Researcher: A leucine on one helix of the target meets both antibody chains at once. The target is a HalOD1 output domain-containing protein from Halostella, and the binder is an Fv, numbered sequentially along each chain.

Target: MNCLQSPNETADGDDLVVRIAERVAEADGVDPMALPPLAEVLDADLLERLLDSADTSVSVGFEYHGHTVVVCGEGEIQLK

Starting design: VH: QVQLLESGAVLARPGTSVKISCKASGFTFTFYVDHWVKQRPGQGLEWIGGNVAQYGLVMYDPKFQGRVTITADTSTSTVFMELSSLRSEDTAVYYCARTDDRSRIYWGQGTLVTVSS VL: DIQMTQSPSSLSASVGDRVTITCKASQDVDNLVSWYQQKPEKAPKSLIYYASSLMDGVPSRFSGSGSGTDYTLTISSLQPEDFATYYCLQNSIAKWTFGGGTKVEIK

A model of the two together, with the target as the first chain:
Amino acid sequence: MNCLQSPNETADGDDLVVRIAERVAEADGVDPMALPPLAEVLDADLLERLLDSADTSVSVGFEYHGHTVVVCGEGEIQLK
Amino acid sequence: QVQLLESGAVLARPGTSVKISCKASGFTFTFYVDHWVKQRPGQGLEWIGGNVAQYGLVMYDPKFQGRVTITADTSTSTVFMELSSLRSEDTAVYYCARTDDRSRIYWGQGTLVTVSS
Amino acid sequence: DIQMTQSPSSLSASVGDRVTITCKASQDVDNLVSWYQQKPEKAPKSLIYYASSLMDGVPSRFSGSGSGTDYTLTISSLQPEDFATYYCLQNSIAKWTFGGGTKVEIK
């Protein structure tokens, strides 16, 4: 799977939320402050639990501001 | 009391898609996670993916990512799994399952998908 | 990913025997282990959840034990309806992993 790369950091809920918002804002050509707060559409603690559960290679997906966001266990973010 | 009822068996051609439904009834839990599991003839179970419908989250095993789409309709308490680009090795029984907040597992009756040329 | 190593792969037993099946996880799974029974062409039937808790309606001859990486299913006095295949499963919130199964056959 494309998400099975050697990460250089573990996922951190606060960092991950910021990085997702920045990636979506970049894709839309807007300031991150113009996006709805990610915490209003996603439970960041639950996302972190899913990504960290049992050292799994699972990817987690959700919808944010018109994008399908896919997050890997090592914290890589893909927009679809 | 509690029940996961899956849609009926499917006979499909290679290269097509199948969409299986799993309707939940009788559950009173506030938090649950739904899962999909594959069982080929004479073999054990293999995890495909799942979802936390209350939060709009989906999860996939990399082996199936790109060919599997899990969706939910919370208004009808139904979870769906769509498998595309069907191959002969996709011939299997597909189970939905639900885990409650105490980690109990409830199983659907299974949906046989047969892929034949 | 977590590996679940189940043993034995099969066993022969008589009605009334005590049967013990073991499952070893490749890492600590915090008791998130379930046991289920499966008969040919039937859906899985959950027996044990959270390592040792009995599902409703499951006879008390079934019991689960263990912690950390080592888990056990015991049938204290085997009945005719207990001839089936038994599986352990690690059921974390995200990805499940399954033991290879133990077929319990009539001796």

Modeller: That is target Leu50. Nearby, heavy-chain Val58 and Tyr60 form backbone hydrogen bonds with Gly61 and Ser59 on a target strand. All structures and effects here come from comparing computed models, not from measurements.

Researcher: Light-chain Ile93 rests against target Arg49 and Leu50. What does Ile93Gln do?

Modeller: It is predicted to impair binding. No reliable pose emerges, but a polar amide probably suits that greasy surface less well.

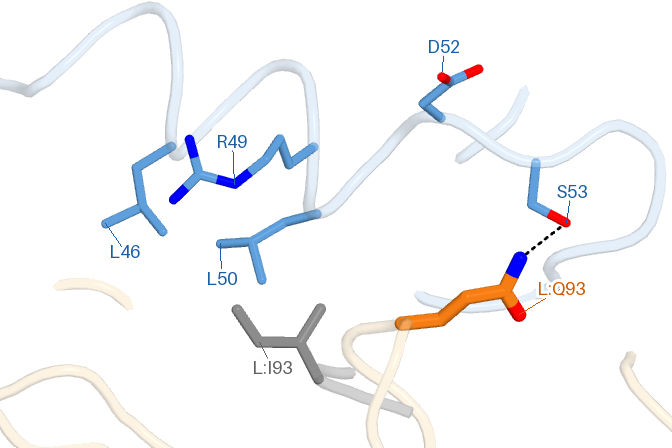
Light-chain Ile93Gln is shown near target Arg49 and Leu50, with the old side chain gray, the new orange and the target blue. Each close-up shows one of several predicted models, with close polar atoms joined by dashes; some don't hold up in repeat predictions, and the text doesn't count them.

Researcher: Heavy-chain Gly56 grazes target Gly61 and Phe62, while light-chain Ala94 meets target Leu50 and light-chain Lys95 meets target Val58. What about Gly56Ala, Ala94Gly and Lys95Leu together?

Modeller: Predicted binding is greatly impaired, and the variant cannot be placed confidently. Moving glycines in and out could reshape both loops, though no edit is isolated.

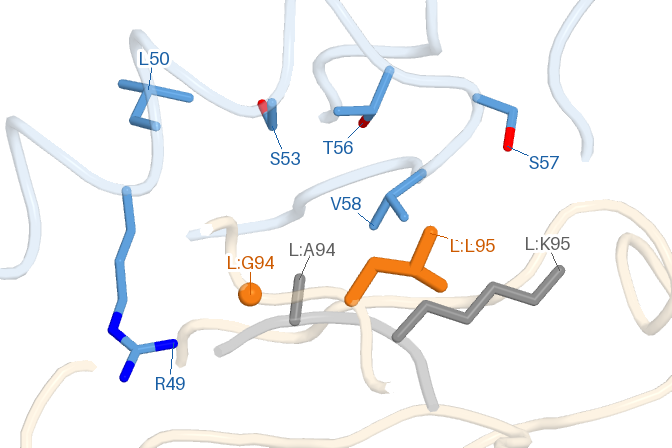
Light-chain Lys95Leu and Ala94Gly appear with target Leu50 and Val58.

Researcher: And heavy-chain Leu57His, Val58Gln and Met59Ser? The leucine touches target Leu42, Leu46, Leu50 and Phe62, the valine Gly61, and the methionine Leu50.

Modeller: These are predicted to impair binding severely. The new contacts are uncertain, but polar replacements likely cover this hydrophobic patch poorly.

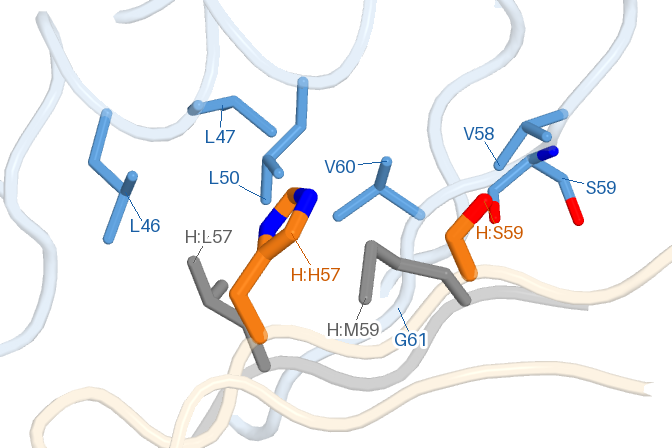
Heavy-chain Leu57His and Met59Ser are overlaid on the parent's pose near target Leu46 and Leu50.

Researcher: Suppose light-chain Ile93Phe, Ala94Gly and Lys95Arg replace the residues covering target Arg49, Leu50 and Val58?

Modeller: The combination is expected to impair binding and gives no trustworthy pose. A bulky ring beside a flexible glycine may unsettle the loop.

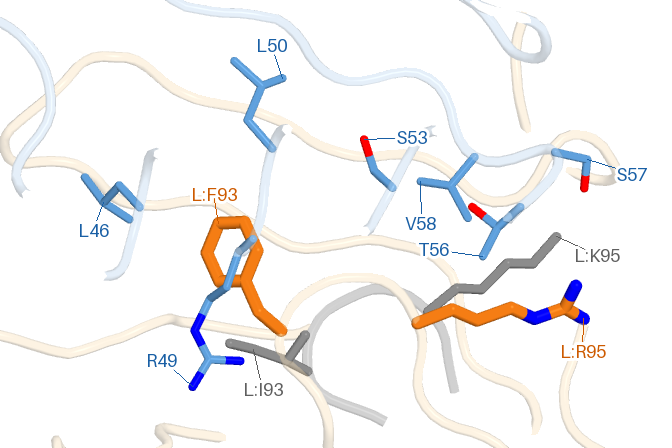
Light-chain Ile93Phe and Lys95Arg are drawn with target Arg49, Leu50 and Val58.

Researcher: Heavy-chain Tyr55 lies against target Asp43 and Leu46, heavy-chain Leu57 on the hydrophobic patch, and light-chain Lys95 on target Val58. How do Tyr55Arg, Leu57Pro and Lys95Arg fare?

Modeller: They impair modelled binding, leaving the placement unclear. Proline may distort the backbone leading into the strand pairing, but the other edits could contribute.

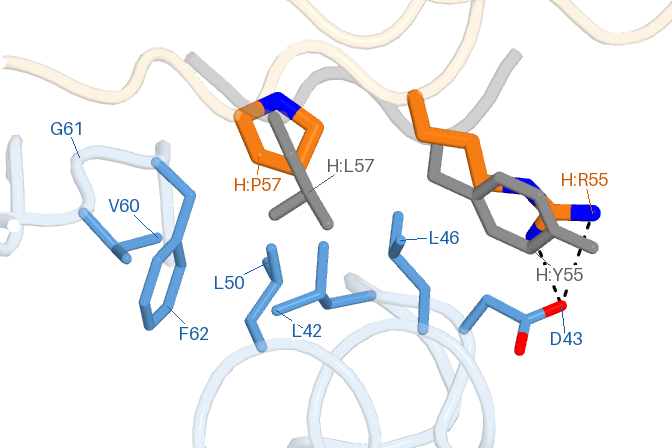
Heavy-chain Leu57Pro and Tyr55Arg sit near target Asp43, Leu46 and Phe62.

Researcher: Heavy-chain Phe31 contacts target Leu46. What about Phe31Tyr alone?

Modeller: It is predicted to impair binding sharply. Without a dependable pose, one can only infer that the added hydroxyl is crowded or lacks a polar partner.

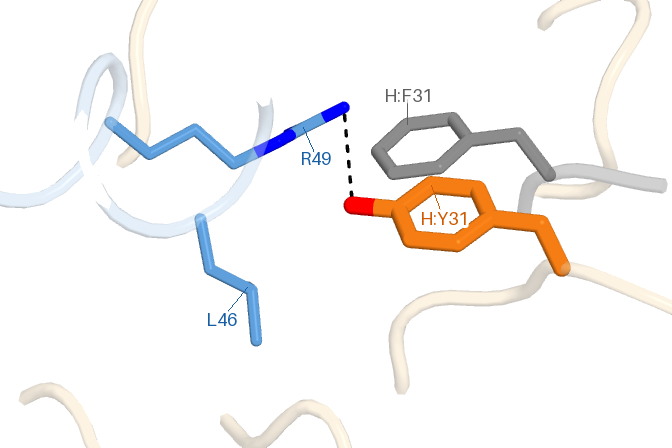
Heavy-chain Phe31Tyr appears beside target Leu46 and Arg49.

Researcher: Take heavy-chain Leu57Val and Met59Phe with light-chain Ile93Tyr. All the original residues touch target Leu50.

Modeller: Predicted binding is about the same, so the parent stays. The valine reaches only target Leu42 and the tyrosine just brushes target Ser53, while the phenylalanine covers target Leu50 and Val60, perhaps offsetting the lost packing.

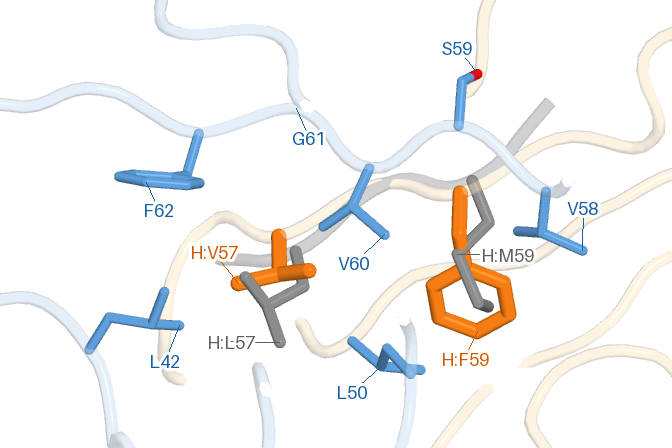
Heavy-chain Leu57Val and Met59Phe are shown with target Leu42, Leu50 and Val60.

Researcher: What of heavy-chain Tyr55His and Thr99Val with light-chain Ile93Leu? The tyrosine meets target Asp43 and Leu46, the isoleucine Arg49 and Leu50, and the threonine nothing consistently.

Modeller: This variant is predicted to improve binding and becomes the parent. Histidine and leucine keep the same partners, and valine has no steady one, so contacts do not explain the gain or assign it to any single edit.

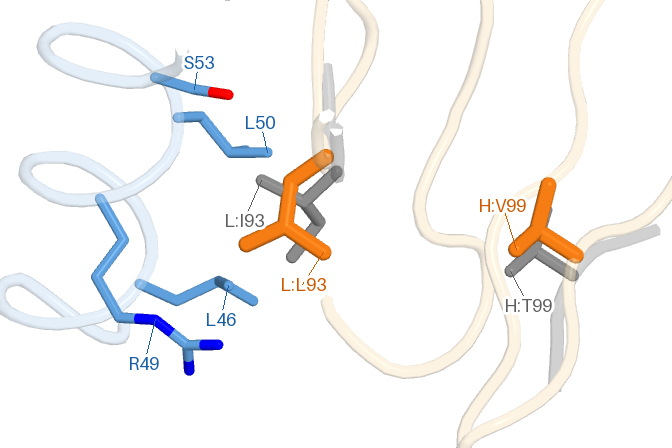
Light-chain Ile93Leu and heavy-chain Thr99Val are drawn with target Arg49 and Leu50.

Researcher: Now heavy-chain Val52 skims target Leu46 and Leu50, heavy-chain His55 meets target Asp43 and Leu46, and light-chain Lys95 touches target Thr56. What follows from Val52Lys, His55Phe and Lys95Arg?

Modeller: Binding is predicted to be heavily impaired, with no convincing pose. A lysine charge beside the target's leucines is one plausible cause.

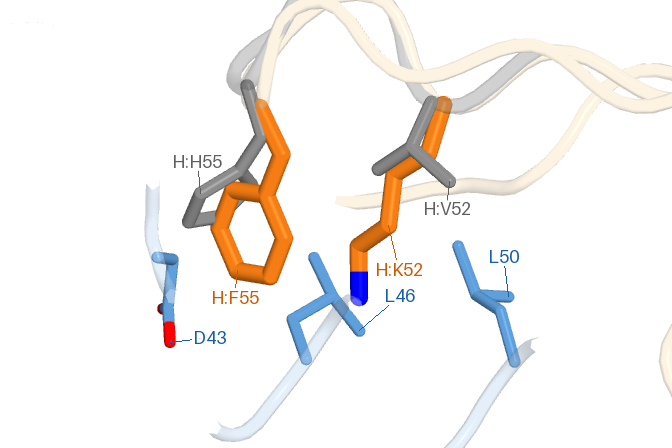
Heavy-chain His55Phe and Val52Lys are overlaid on the parent's pose near target Asp43, Leu46 and Leu50.

Researcher: Light-chain Ser92 sits against target Ser53. And Ser92Asn?

Modeller: Expected binding hardly changes, and the edit is not kept. Asparagine holds the contact and hydrogen-bonds to that serine's backbone, which may merely replace a bond to water.

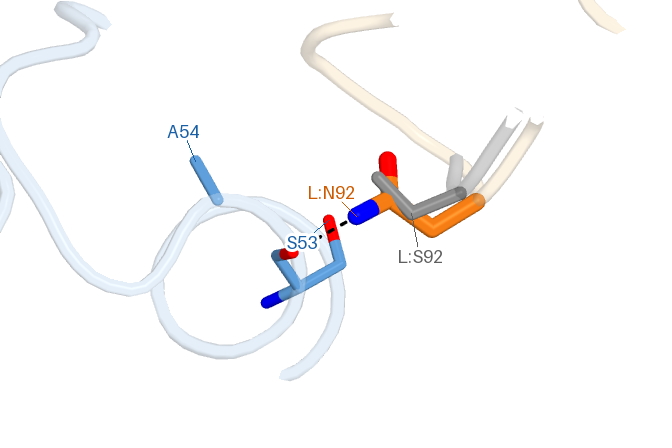
Light-chain Ser92Asn appears beside target Ser53 and Ala54.

Researcher: Heavy-chain Tyr32 has no stable target contact. What does Tyr32Phe do?

Modeller: It leaves predicted binding essentially unchanged, and the parent stands. Phenylalanine makes no lasting contact either, so the hydroxyl probably matters little.

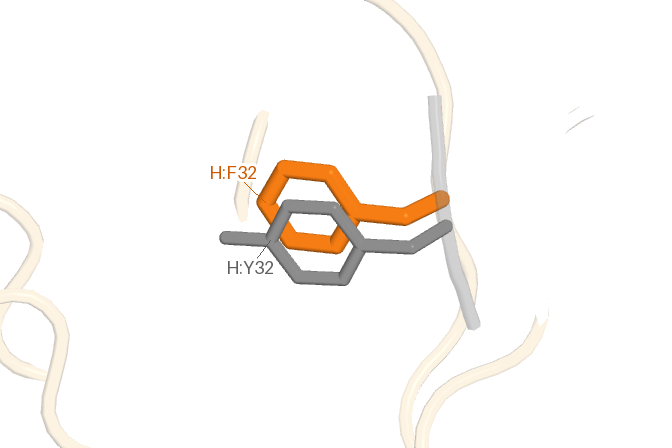
Heavy-chain Tyr32Phe is shown with no target residue close enough to draw.

Researcher: Heavy-chain Val58 lies against target Gly61, their backbones hydrogen-bonded. What about Val58Trp?

Modeller: That edit is predicted to improve binding and is carried forward. Tryptophan keeps the backbone bond and spreads over target Gly61, Phe62, Glu63 and Thr68, although light-chain Asp1 loses a hydrogen bond to target Ser57. Lacking a side chain, the glycine likely leaves room for the broad ring.

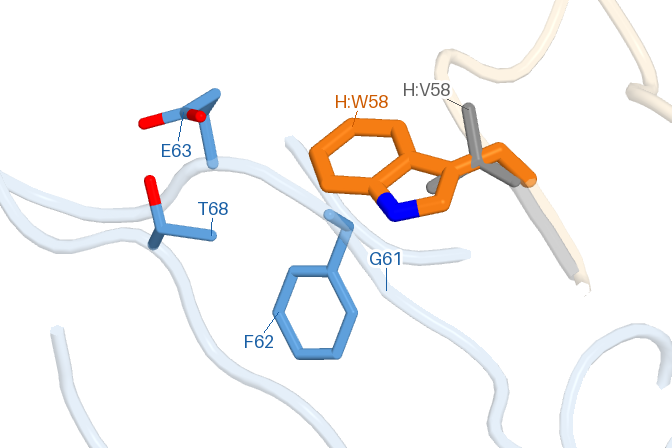
Heavy-chain Val58Trp is drawn with target Gly61, Phe62, Glu63 and Thr68.

Researcher: Heavy-chain Val33 has no steady partner, heavy-chain Val52 touches target Leu46, and light-chain Ser92 now hydrogen-bonds to target Ser53's backbone. How do Val33Ile, Val52Ile and Ser92Asn compare?

Modeller: Modelled binding stays level, so none is kept. Heavy-chain Ile33 remains unengaged and Ile52 adds target Leu50, but heavy-chain Leu57 loses it. Light-chain Asn92 touches target Ser53 without the hydrogen bond, and light-chain Ala94 loses its bond there too. Gains and losses may cancel.

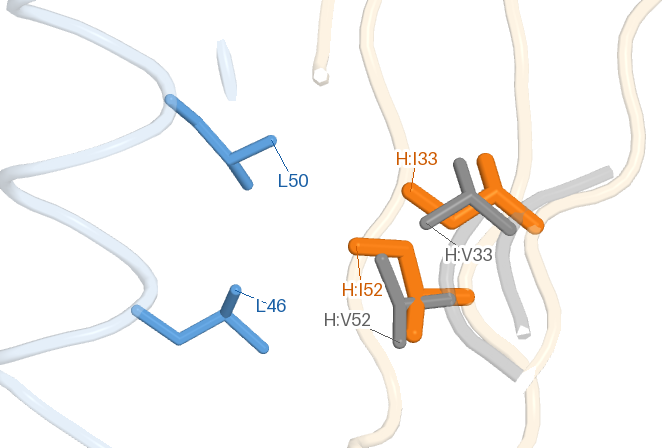
Heavy-chain Val52Ile and Val33Ile appear with target Leu46 and Leu50.

Researcher: Consider heavy-chain Val52Ile and Gly56Arg with light-chain Leu93Arg. The valine contacts target Leu46, the glycine grazes Gly61 and Phe62, and the leucine covers Arg49 and Leu50.

Modeller: Together they are predicted to impair binding. Heavy-chain Ile52 adds target Leu50, heavy-chain Arg56 hydrogen-bonds to target Val41's backbone, and light-chain Gln27 bonds to target Asp55. However, light-chain Arg93 shifts to target Ser53, light-chain Ser92 loses its packing there, and heavy-chain Phe31 and Leu57 release target Leu46 and Leu50, respectively. The polar bonds apparently cannot repay the lost packing.

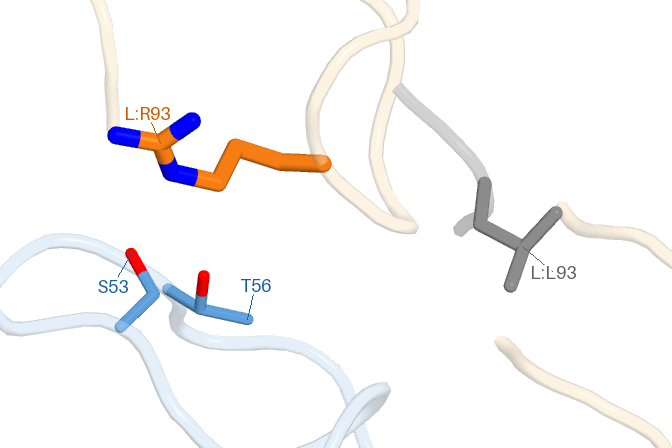
Light-chain Leu93Arg is shown near target Ser53 and Thr56, with the parent overlaid on the new pose.

Researcher: And heavy-chain Asp34Asn, Val52Ile and Arg104Val? Of the old residues, only the valine steadily touches the target, at Leu46.

Modeller: No real change in binding is predicted, and the parent remains. The isoleucine again adds target Leu50, the other new residues make no stable contact, and light-chain Ser92 loses its packing against target Ser53. It looks like an even trade.

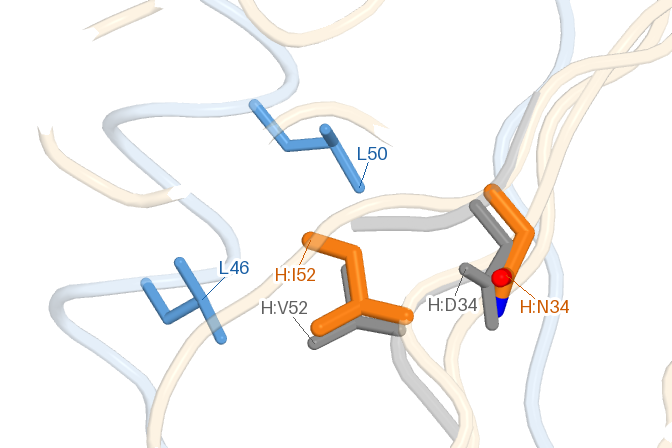
Heavy-chain Val52Ile and Asp34Asn are drawn with target Leu46 and Leu50.

Researcher: Which design comes out best overall?

Modeller: The one carrying heavy-chain Tyr55His, Val58Trp and Thr99Val with light-chain Ile93Leu. Together these are predicted to improve binding greatly over the start, with moderate confidence in the modelled interface.

Final design: VH: QVQLLESGAVLARPGTSVKISCKASGFTFTFYVDHWVKQRPGQGLEWIGGNVAQHGLWMYDPKFQGRVTITADTSTSTVFMELSSLRSEDTAVYYCARVDDRSRIYWGQGTLVTVSS VL: DIQMTQSPSSLSASVGDRVTITCKASQDVDNLVSWYQQKPEKAPKSLIYYASSLMDGVPSRFSGSGSGTDYTLTISSLQPEDFATYYCLQNSLAKWTFGGGTKVEIK

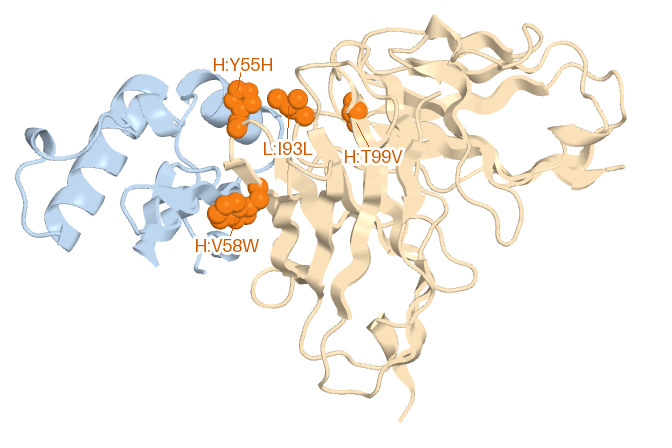
The final complex shows the target in pale blue, the binder in pale orange and the changed side chains as orange spheres.

Researcher: So what does this target want from a binder?

Modeller: The predictions favor nonpolar cover over target Leu46 and Leu50, supplied by heavy-chain Phe31, Val52, Leu57 and Met59 and light-chain Leu93 and Ala94, with heavy-chain His55 beside target Asp43. Some hydrophobic substitutions there appear tolerated. Along the target strand, they favor backbone pairing through heavy-chain positions 58 and 60, with tryptophan at 58 lying over target Gly61, the clearest single gain.

They disfavor tyrosine at heavy-chain 31 and glutamine at light-chain 93. Less certainly, because the edits come in groups, they argue against polar or charged residues facing the target's leucines, proline at heavy-chain 57, glycine at light-chain 94, and replacing heavy-chain Gly56 or light-chain Lys95. Preserving the hydrophobic cover is favored over adding hydrogen bonds around its rim.